Designing a nanobody against a DUF1320 domain-containing protein from Thiotrichaceae

The target sequence: MSYTSKDEIISFYDAAEMEDVTDAHINLIINQTDELINSYLAPTGRYLLPLDPVPNLIKTIATDIARWEVVSDGRIYDELRLKGLETRYNNGLKLLQAINAGTLSLNGHEQSNAIISYVSPARIFTQETLESF

The starting nanobody, numbered sequentially along the chain: QVQLQESGGGLVQPGGSLRLSCAASGDTSNIYRIGWYRQAPGHQRELVAVKNPDLPAGYTESVKGRFTISRDNARKMVYLQMNSLKPEDTAVYYCNARPLRRIAGFIELYNYWGQGTQVTVSS

The predicted pose of the binder on its target:
């Protein structure tokens, strides 16, 4: 499962802008973007990854990151148009940093601690003894 | 202009390792994406590995887990560590740099190539 899609990425561009971009390259970018997002979320211990359903904020961040990374060799883009995309890219990274730091939460997507306890009953007994201090 | 010079190629036995280096010179301040491509005789040049400033490195499936791209911005160097080499990895390897440049209200992402370094994996 991926946080964005080819269709969501290419909808920003016209056909001429996408002429030299292969499906293999787009898939690589999607995979890089998913790994990046998970690398910010996994250390929090708060989320079951990959996120399912994909939160709208995460889909937007993934789409903005992937769209910026698709910028093709040798193409000339309107600076104002791509400045907006660059700004969205940078803001997406800042949002991921805020999620990682715990200052922003993906409400309704956090995993339950009860699920963790249920899956590891033997460790609950041992961990509780070690952590009582 | 950006100039790229690869080194570190050679002959190695299957299962061996090599470390390719790419020295960048010229106007390197705007290099956004770096990568390695390879071309075997009779084949098209194919993507091997890419590194963007803020994304995890990306690899083509045939090299994932065996190759590692890395970057030393202070020394203006790009590396490709190649482990567990196989005969099908035999190719000329090219360093690639893609600076992002602003010209008269436009943004360009140019594509610069090195001359290539030969990697041969055979017994």
């Amino acid at each position: 499962m991926s946080y964005t899609s080819k269709d969501e990425i290419i909808s920003f561009y016209d056909a001429a802008e996408m002429e030299d971009v292969t499906d293999a390259h787009i898939n690589l970018i999607i995979n890089q973007t998913d790994e990046l997002i998970n690398s910010y979320l996994a250390p929090t211990g708060r989320y079951l990854l990959p996120l399912d359903p994909v939160p709208n904020l995460i889909k937007t961040i993934a789409t903005d990151i992937a769209r910026w990374e698709v910028v093709s060799d040798g193409r000339i883009y309107d600076e104002l148009r791509l400045k907006g995309l660059e700004t969205r890219y940078n803001n997406g990274l800042k949002l991921l940093q805020a999620i990682n730091a715990g200052t922003l939460s993906l409400n309704g997507h956090e995993q339950s601690n009860a699920i963790i306890s249920y899956v590891s009953p033997a460790r609950i007994f041992t961990q509780e003894t070690l952590e009582s201090f | 202009q950006v100039q790229l010079q690869e080194s570190g190629g050679g002959l190695v036995q299957p299962g061996g390792s090599l470390r390719l280096s790419c020295a960048a010179s010229g106007d390197t301040s705007n290099i956004y994406r770096i990568g390695w491509y390879r071309q075997a005789p009779g084949h098209q040049r194919e993507l091997v590995a890419v590194k963007n400033p803020d994304l995890p490195a990306g690899y083509t499936e045939s090299v994932k887990g065996r190759f590692t791209i890395s970057r030393d911005n202070a020394r203006k160097m790009v590396y490709l560590q190649m482990n567990s080499l196989k005969p099908e990895d035999t190719a000329v390897y090219y360093c690639n740099a893609r600076p992002l440049r602003r010209i008269a209200g436009f943004i360009e992402l140019y594509n610069y190539w090195g001359q290539g370094t030969q990697v041969t994996v055979s017994s």

Every structure and every change in binding here was computed, not measured.

1. With Leu100Phe, the nanobody was predicted to bind about as strongly as before. This CDR3 side chain traded contact with the target's Trp68 for contact with Val71. Elsewhere, a new salt bridge was seemingly offset by the loss of another and of a hydrogen bond. The starting design remained the incumbent, the best so far.

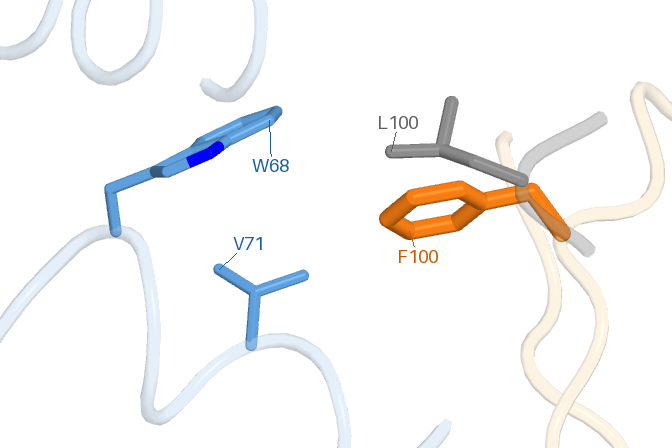
Leu100Phe beside target Trp68 and Val71, with the old side chain gray, the new one orange and target residues blue. Dashes in these pictures mark polar contacts in a single prediction; the text follows the consensus of the predictions, so the two can differ.

2. The Leu100Trp/Ile107Thr variant was a far worse predicted binder than the incumbent. Leu100 had touched the target's Trp68, while Ile107, also in CDR3, had lain against its Glu79 and Leu82, pairing backbones with Tyr77. The variant could not be placed reliably, so excess bulk at 100 and lost hydrophobic surface at 107 were only possible causes.

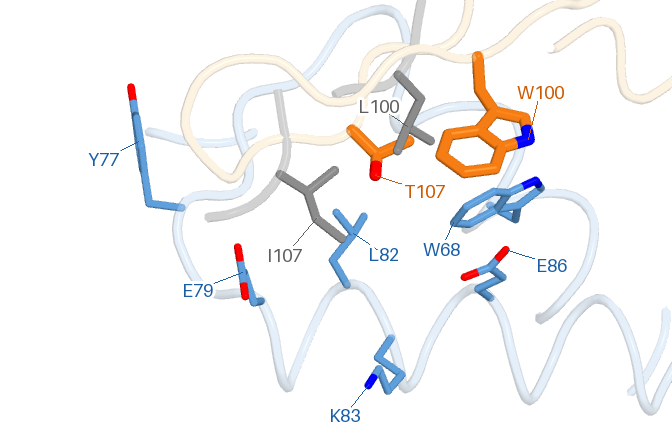
Leu100Trp/Ile107Thr near target Trp68, Tyr77, Glu79 and Leu82.

3. The computed effect of Arg33Val on binding was strongly negative. Arg33, in CDR1, had only grazed the target's His25, and the variant's position was uncertain. So faint a contact did not explain the loss, though side-chain length or positive charge may have mattered.

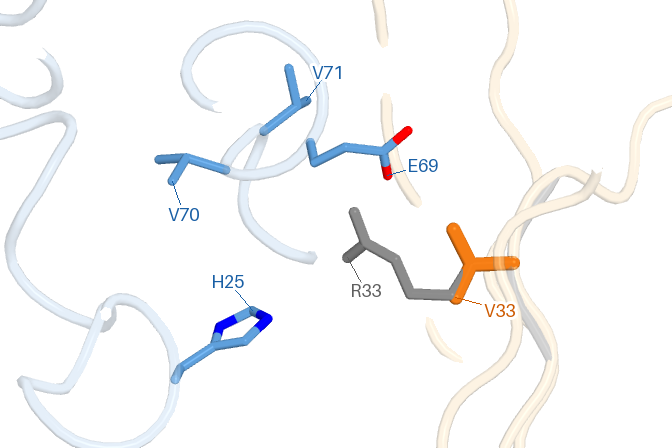
Arg33Val, laid onto the earlier pose, near target His25, Glu69 and Val71.

4. Given Gly58Asp/Phe106Tyr, the nanobody was expected to bind far less strongly. Gly58 in CDR2 had skimmed the target's Leu28 and Gln32, and Phe106 in CDR3 had rested against its Ile76 and Asp78. Both mutations added polar groups, but with no dependable complex, neither could be singled out.

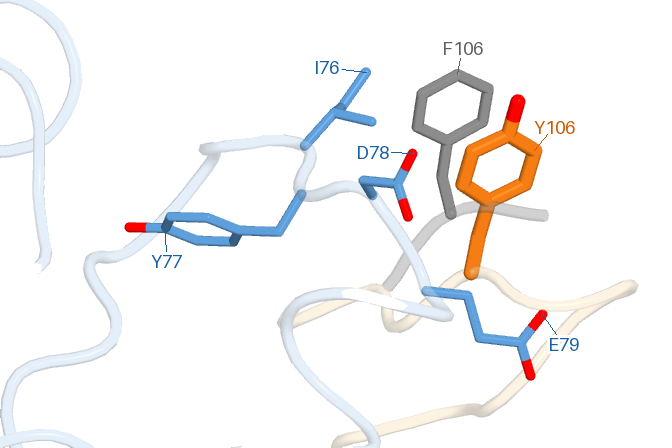
Phe106Tyr, laid onto the earlier pose, beside target Ile76 and Asp78.

5. The Tyr59Arg variant was modelled as a worse binder than the incumbent. This CDR2 tyrosine had just reached the target's Leu28, and the variant's placement was unreliable. A charge may have suited that nonpolar neighbor poorly, but the contacts gave little evidence.

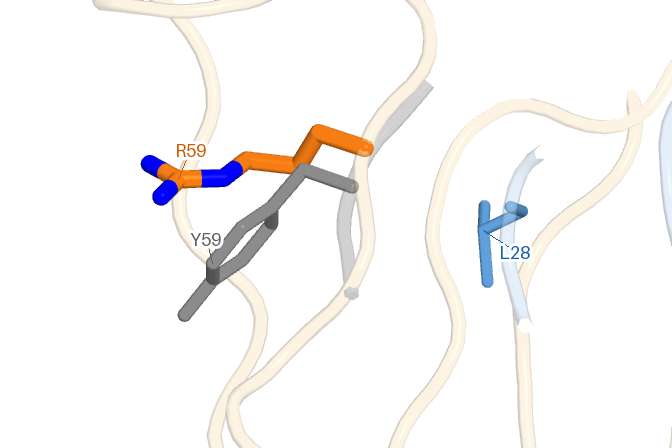
Tyr59Arg near target Leu28.

6. The predicted effect of Pro56Ile was negative. In CDR2, Pro56 had nestled against the target's Glu35 and Leu36 while its backbone hydrogen-bonded to Gln32. The variant had no well-defined position. Proline restricts the backbone, so it may have held the loop in shape against this helix.

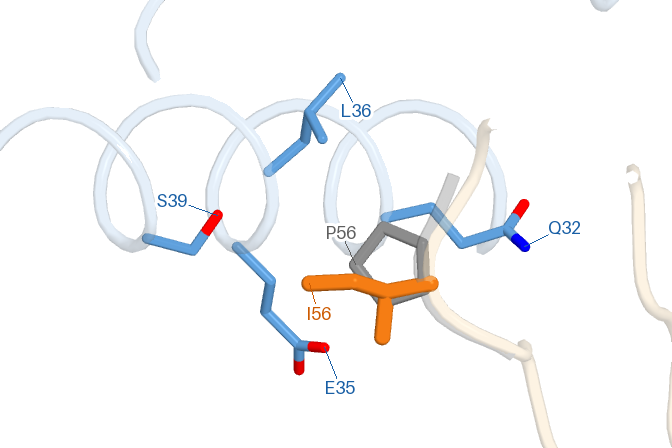
Pro56Ile, laid onto the earlier pose, beside target Gln32, Glu35 and Leu36.

7. With Asn52Arg/Arg102Thr, the nanobody was predicted to bind less strongly. Asn52 in CDR2 had hydrogen-bonded to the target's Gln32 and Glu69. Arg102 in CDR3 had formed salt bridges with its Glu79 and Glu86, though close to the like-charged Lys83. No trustworthy complex emerged, and disturbing either polar site could have been costly.

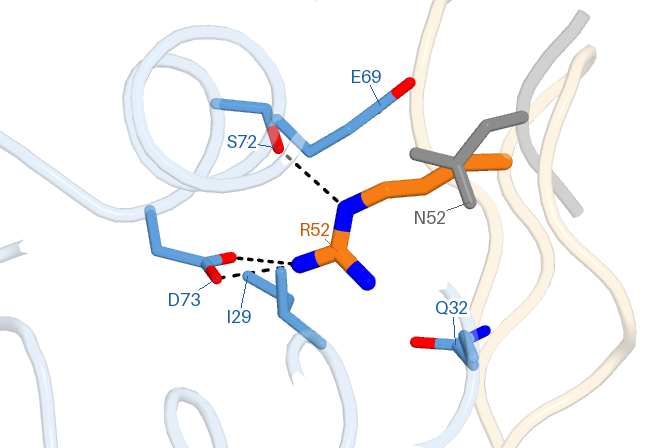
Asn52Arg near target Gln32, Glu69 and Asp73.

8. The Arg33Leu/Glu108Val variant was a far worse predicted binder than the incumbent. Arg33 had brushed the target's His25, and Glu108 in CDR3 had touched its Ile76. The new placement was doubtful. The loss echoed Arg33Val, hinting that aliphatic residues did not suit 33, although Val108 may have contributed.

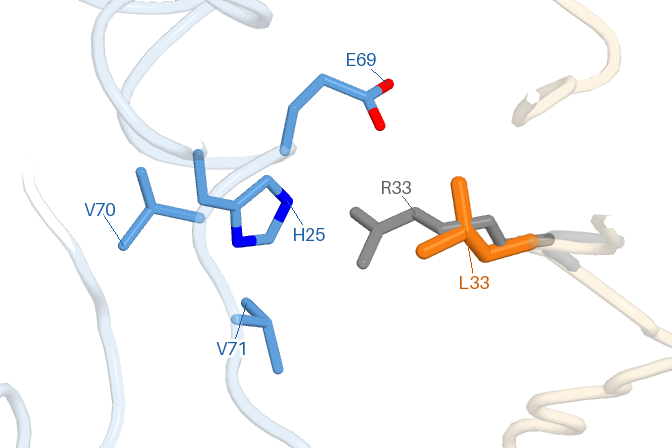
Arg33Leu, laid onto the earlier pose, near target His25, Glu69 and Val71.

9. The computed effect of Arg33Lys/Leu100Phe was strongly positive, making this variant the incumbent. Where arginine had only grazed the target's His25, lysine hydrogen-bonded to Ser72 and formed a salt bridge with Asp73. The binder's Phe100 kept the contact with target Trp68, and its framework Tyr37 gained a hydrogen bond to His25. Since Leu100Phe alone had been neutral, lysine probably drove the gain, perhaps helped by the phenylalanine. Its compact charged tip seemed to fit this acidic spot better than arginine's broad one.

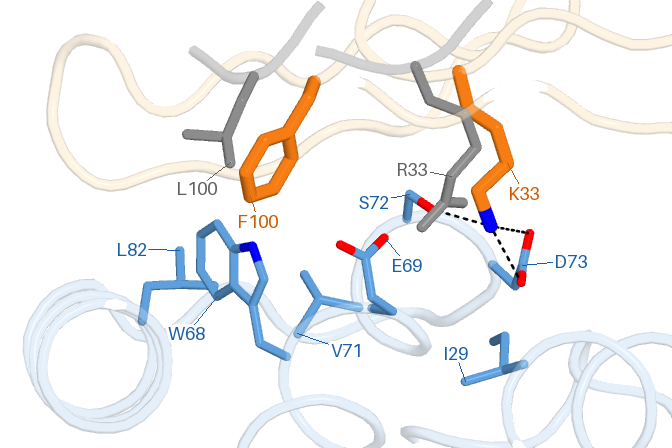
Arg33Lys/Leu100Phe near target Trp68, Ser72 and Asp73.

10. With Gly58Ser, the nanobody was expected to bind far less strongly, and its position became uncertain. Glycine had made only glancing contact with the target's Leu28 and Gln32. That even serine was so costly suggested a need for close approach, or for a backbone shape that glycine adopts most easily.

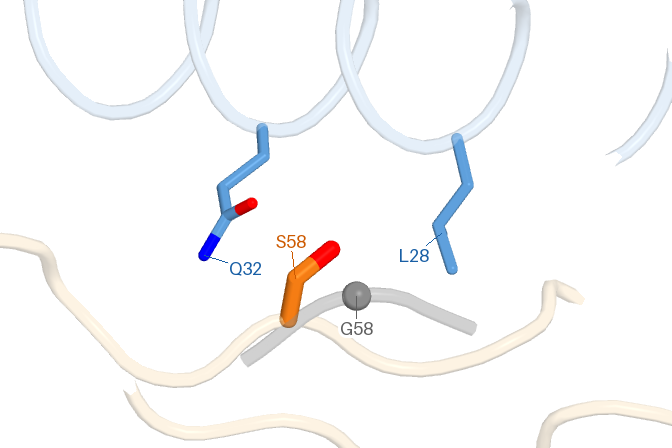
Gly58Ser near target Leu28 and Gln32.

11. The Asp54Val variant was a better predicted binder than the incumbent and replaced it. This CDR2 position gave up its contact and hydrogen bond with the target's Tyr89 and settled against Leu36 and Leu93. Burying a charge beside leucines is expensive, so a small hydrophobic side chain was plausibly worth more than the hydrogen bond.

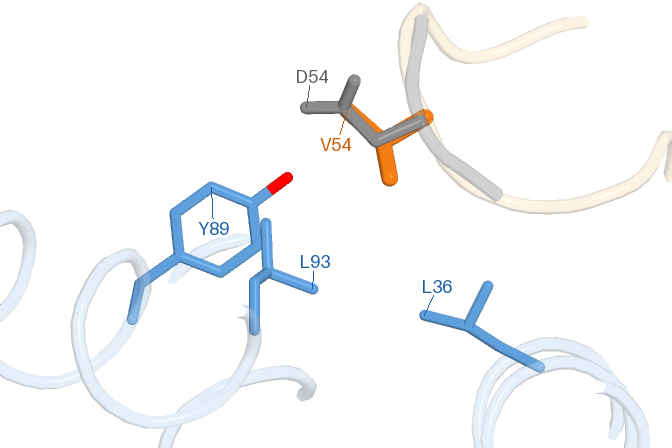
Asp54Val among target Leu36, Tyr89 and Leu93.

12. The modelled effect of Glu108Arg was negative. Glutamate had rested against the target's Ile76, whereas arginine only skimmed its Glu79. The binder's Lys33 and Arg98 gained polar contacts, but these apparently did not compensate. Covering Ile76 seemed more useful than bringing a positive charge toward Glu79.

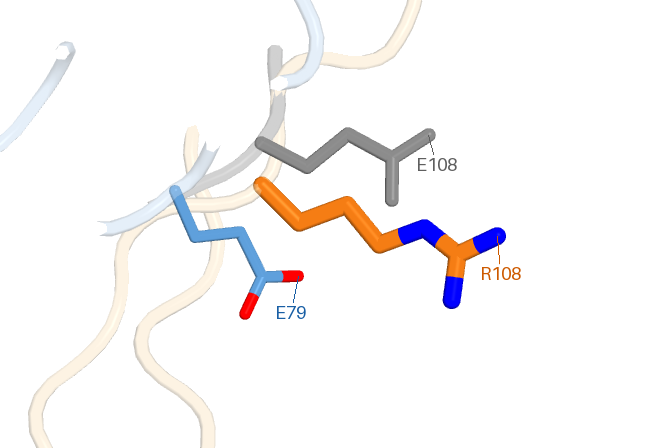
Glu108Arg near target Glu79, with the old binder laid onto the new pose.

13. Given Asn52His/Leu55Lys, the nanobody was predicted to bind far less strongly. Asn52 had hydrogen-bonded to the target's Gln32 and Glu69, and Leu55, also in CDR2, had lain between those two and Leu36. The variant could not be positioned with confidence. A ring at 52 or a charge at 55 may have disrupted this shared site.

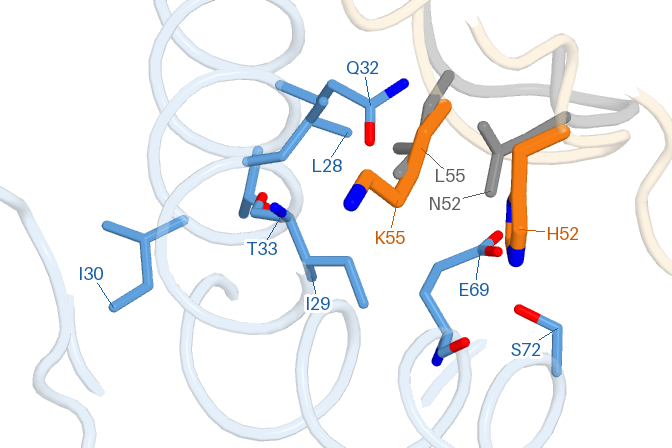
Asn52His/Leu55Lys, laid onto the earlier pose, near target Gln32 and Glu69.

14. The Gly58Leu/Leu109Tyr variant was a far worse computed binder than the incumbent. Leu58 made fuller contact than glycine, meeting the target's Leu28, Ile29 and Gln32. Tyr109 in CDR3 kept leucine's contacts with target Val71, Ser72 and Tyr77 and its backbone bond to Arg75. However, the binder's Asn52 lost its bond to Gln32, Val50 left Leu28, and Lys33 shifted from Ser72 to Glu69. Given the serine result, bulk at 58 may have displaced its neighbors, though Tyr109 was not tested alone.

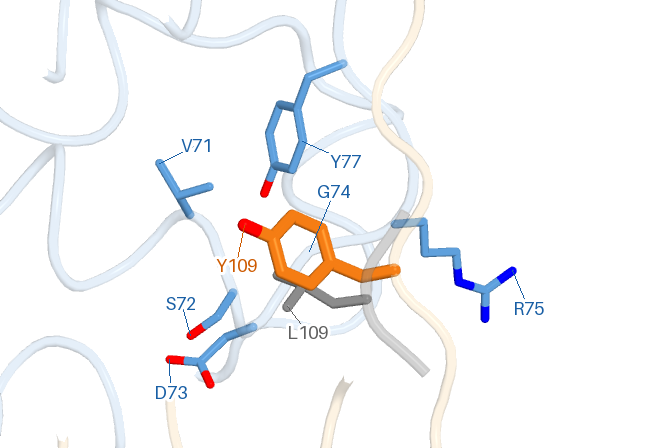
Leu109Tyr beside target Val71, Ser72, Arg75 and Tyr77.

15. The predicted effect of Val54Trp/Ile107Glu was strongly negative, leaving no credible placement. Val54 had touched the target's Leu36 and Leu93, and Ile107 its Glu79 and Leu82. Tryptophan may have been too large, or the new glutamate may have been repelled by Glu79.

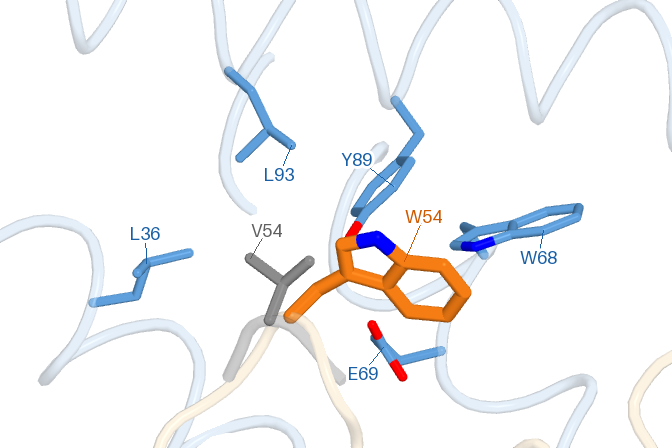
Val54Trp, laid onto the earlier pose, near target Leu36, Tyr89 and Leu93.

16. With Asn52Leu/Gly58Phe, the nanobody was expected to bind far less strongly, and the complex was poorly defined. Leucine could not reproduce asparagine's hydrogen bonds to the target's Gln32 and Glu69, and phenylalanine added a ring where glycine had skirted Leu28 and Gln32. Either could have accounted for the loss.

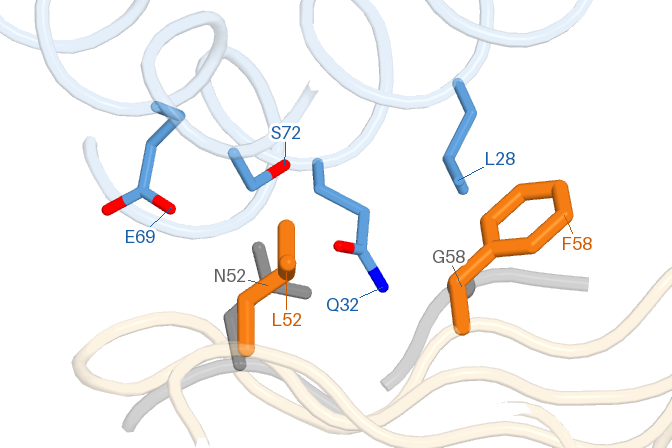
Asn52Leu/Gly58Phe near target Leu28, Gln32 and Glu69.

17. The Ile107Val/Glu108Tyr variant was a better predicted binder and became the incumbent. Val107 preserved the backbone bond to the target's Tyr77 and the contacts with Glu79 and Leu82. Tyr108 still touched target Ile76, and the binder's Leu109 gained contact with Arg75. Valine and tyrosine both favor extended strands, and a ring could cover Ile76 well, but their contributions were not separated.

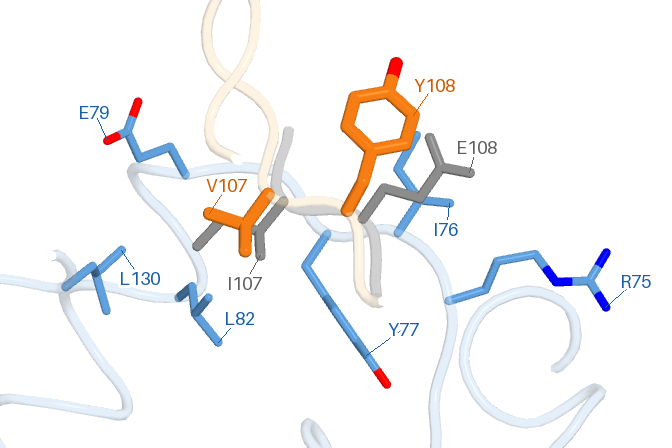
Ile107Val/Glu108Tyr along target Arg75, Ile76, Tyr77, Glu79 and Leu82.

18. The computed effect of Phe106Leu/Leu109Val was positive, and this variant took over as incumbent. Leu106 kept the contact with the target's Ile76 but left Asp78. Val109 retained all of leucine's contacts and added target Gly74, while the binder's Phe100 now also reached Val71 and Ser72. Smaller side chains may have let CDR3 settle closer, though neither mutation could be credited alone.

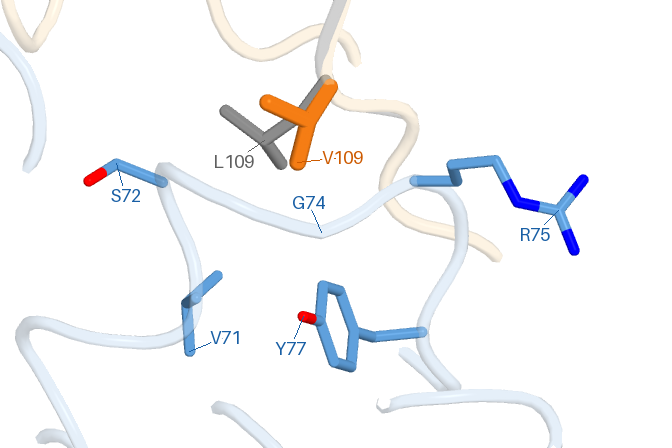
Leu109Val beside target Val71, Ser72, Gly74, Arg75 and Tyr77.

The best design overall carried Arg33Lys/Asp54Val/Leu100Phe/Phe106Leu/Ile107Val/Glu108Tyr/Leu109Val. It was predicted to bind far more strongly than the start, with a confidently modelled interface.

Its sequence: QVQLQESGGGLVQPGGSLRLSCAASGDTSNIYKIGWYRQAPGHQRELVAVKNPVLPAGYTESVKGRFTISRDNARKMVYLQMNSLKPEDTAVYYCNARPFRRIAGLVYVYNYWGQGTQVTVSS

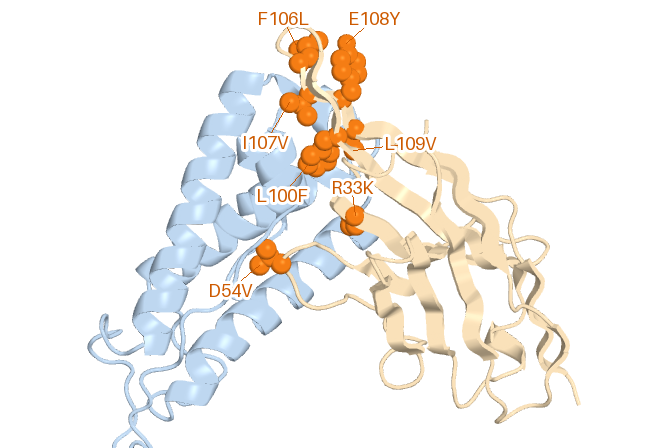
The final complex, with the target pale blue, the binder pale orange and side chains that differ from the start as orange spheres.

Along the target's helices, the predictions favored a small hydrophobic residue at binder position 54, against Leu36 and Leu93, with Leu55 and Pro56 retained beside it. Polar partners surrounded this patch: the binder's Asn52 bonded to Gln32 and Glu69, and its Tyr32 to Trp68 and Glu69. Lysine at 33 was the preferred partner for the target's Ser72 and Asp73.

In CDR3, the predictions favored backbone pairing of positions 105, 107 and 109 with the target's Glu79, Tyr77 and Arg75. The best design used valines at 107 and 109, leucine at 106 and tyrosine at 108 against target Ile76, phenylalanine at 100 against Trp68 and Val71, and Arg102 opposite Glu79.

The predictions argued against replacing the binder's Gly58, and against valine at 33, isoleucine at 56 and arginine at 59 or 108. Replacing Asn52, putting leucine at 33 or making 107 polar also looked unfavorable, though these were only tried alongside other mutations.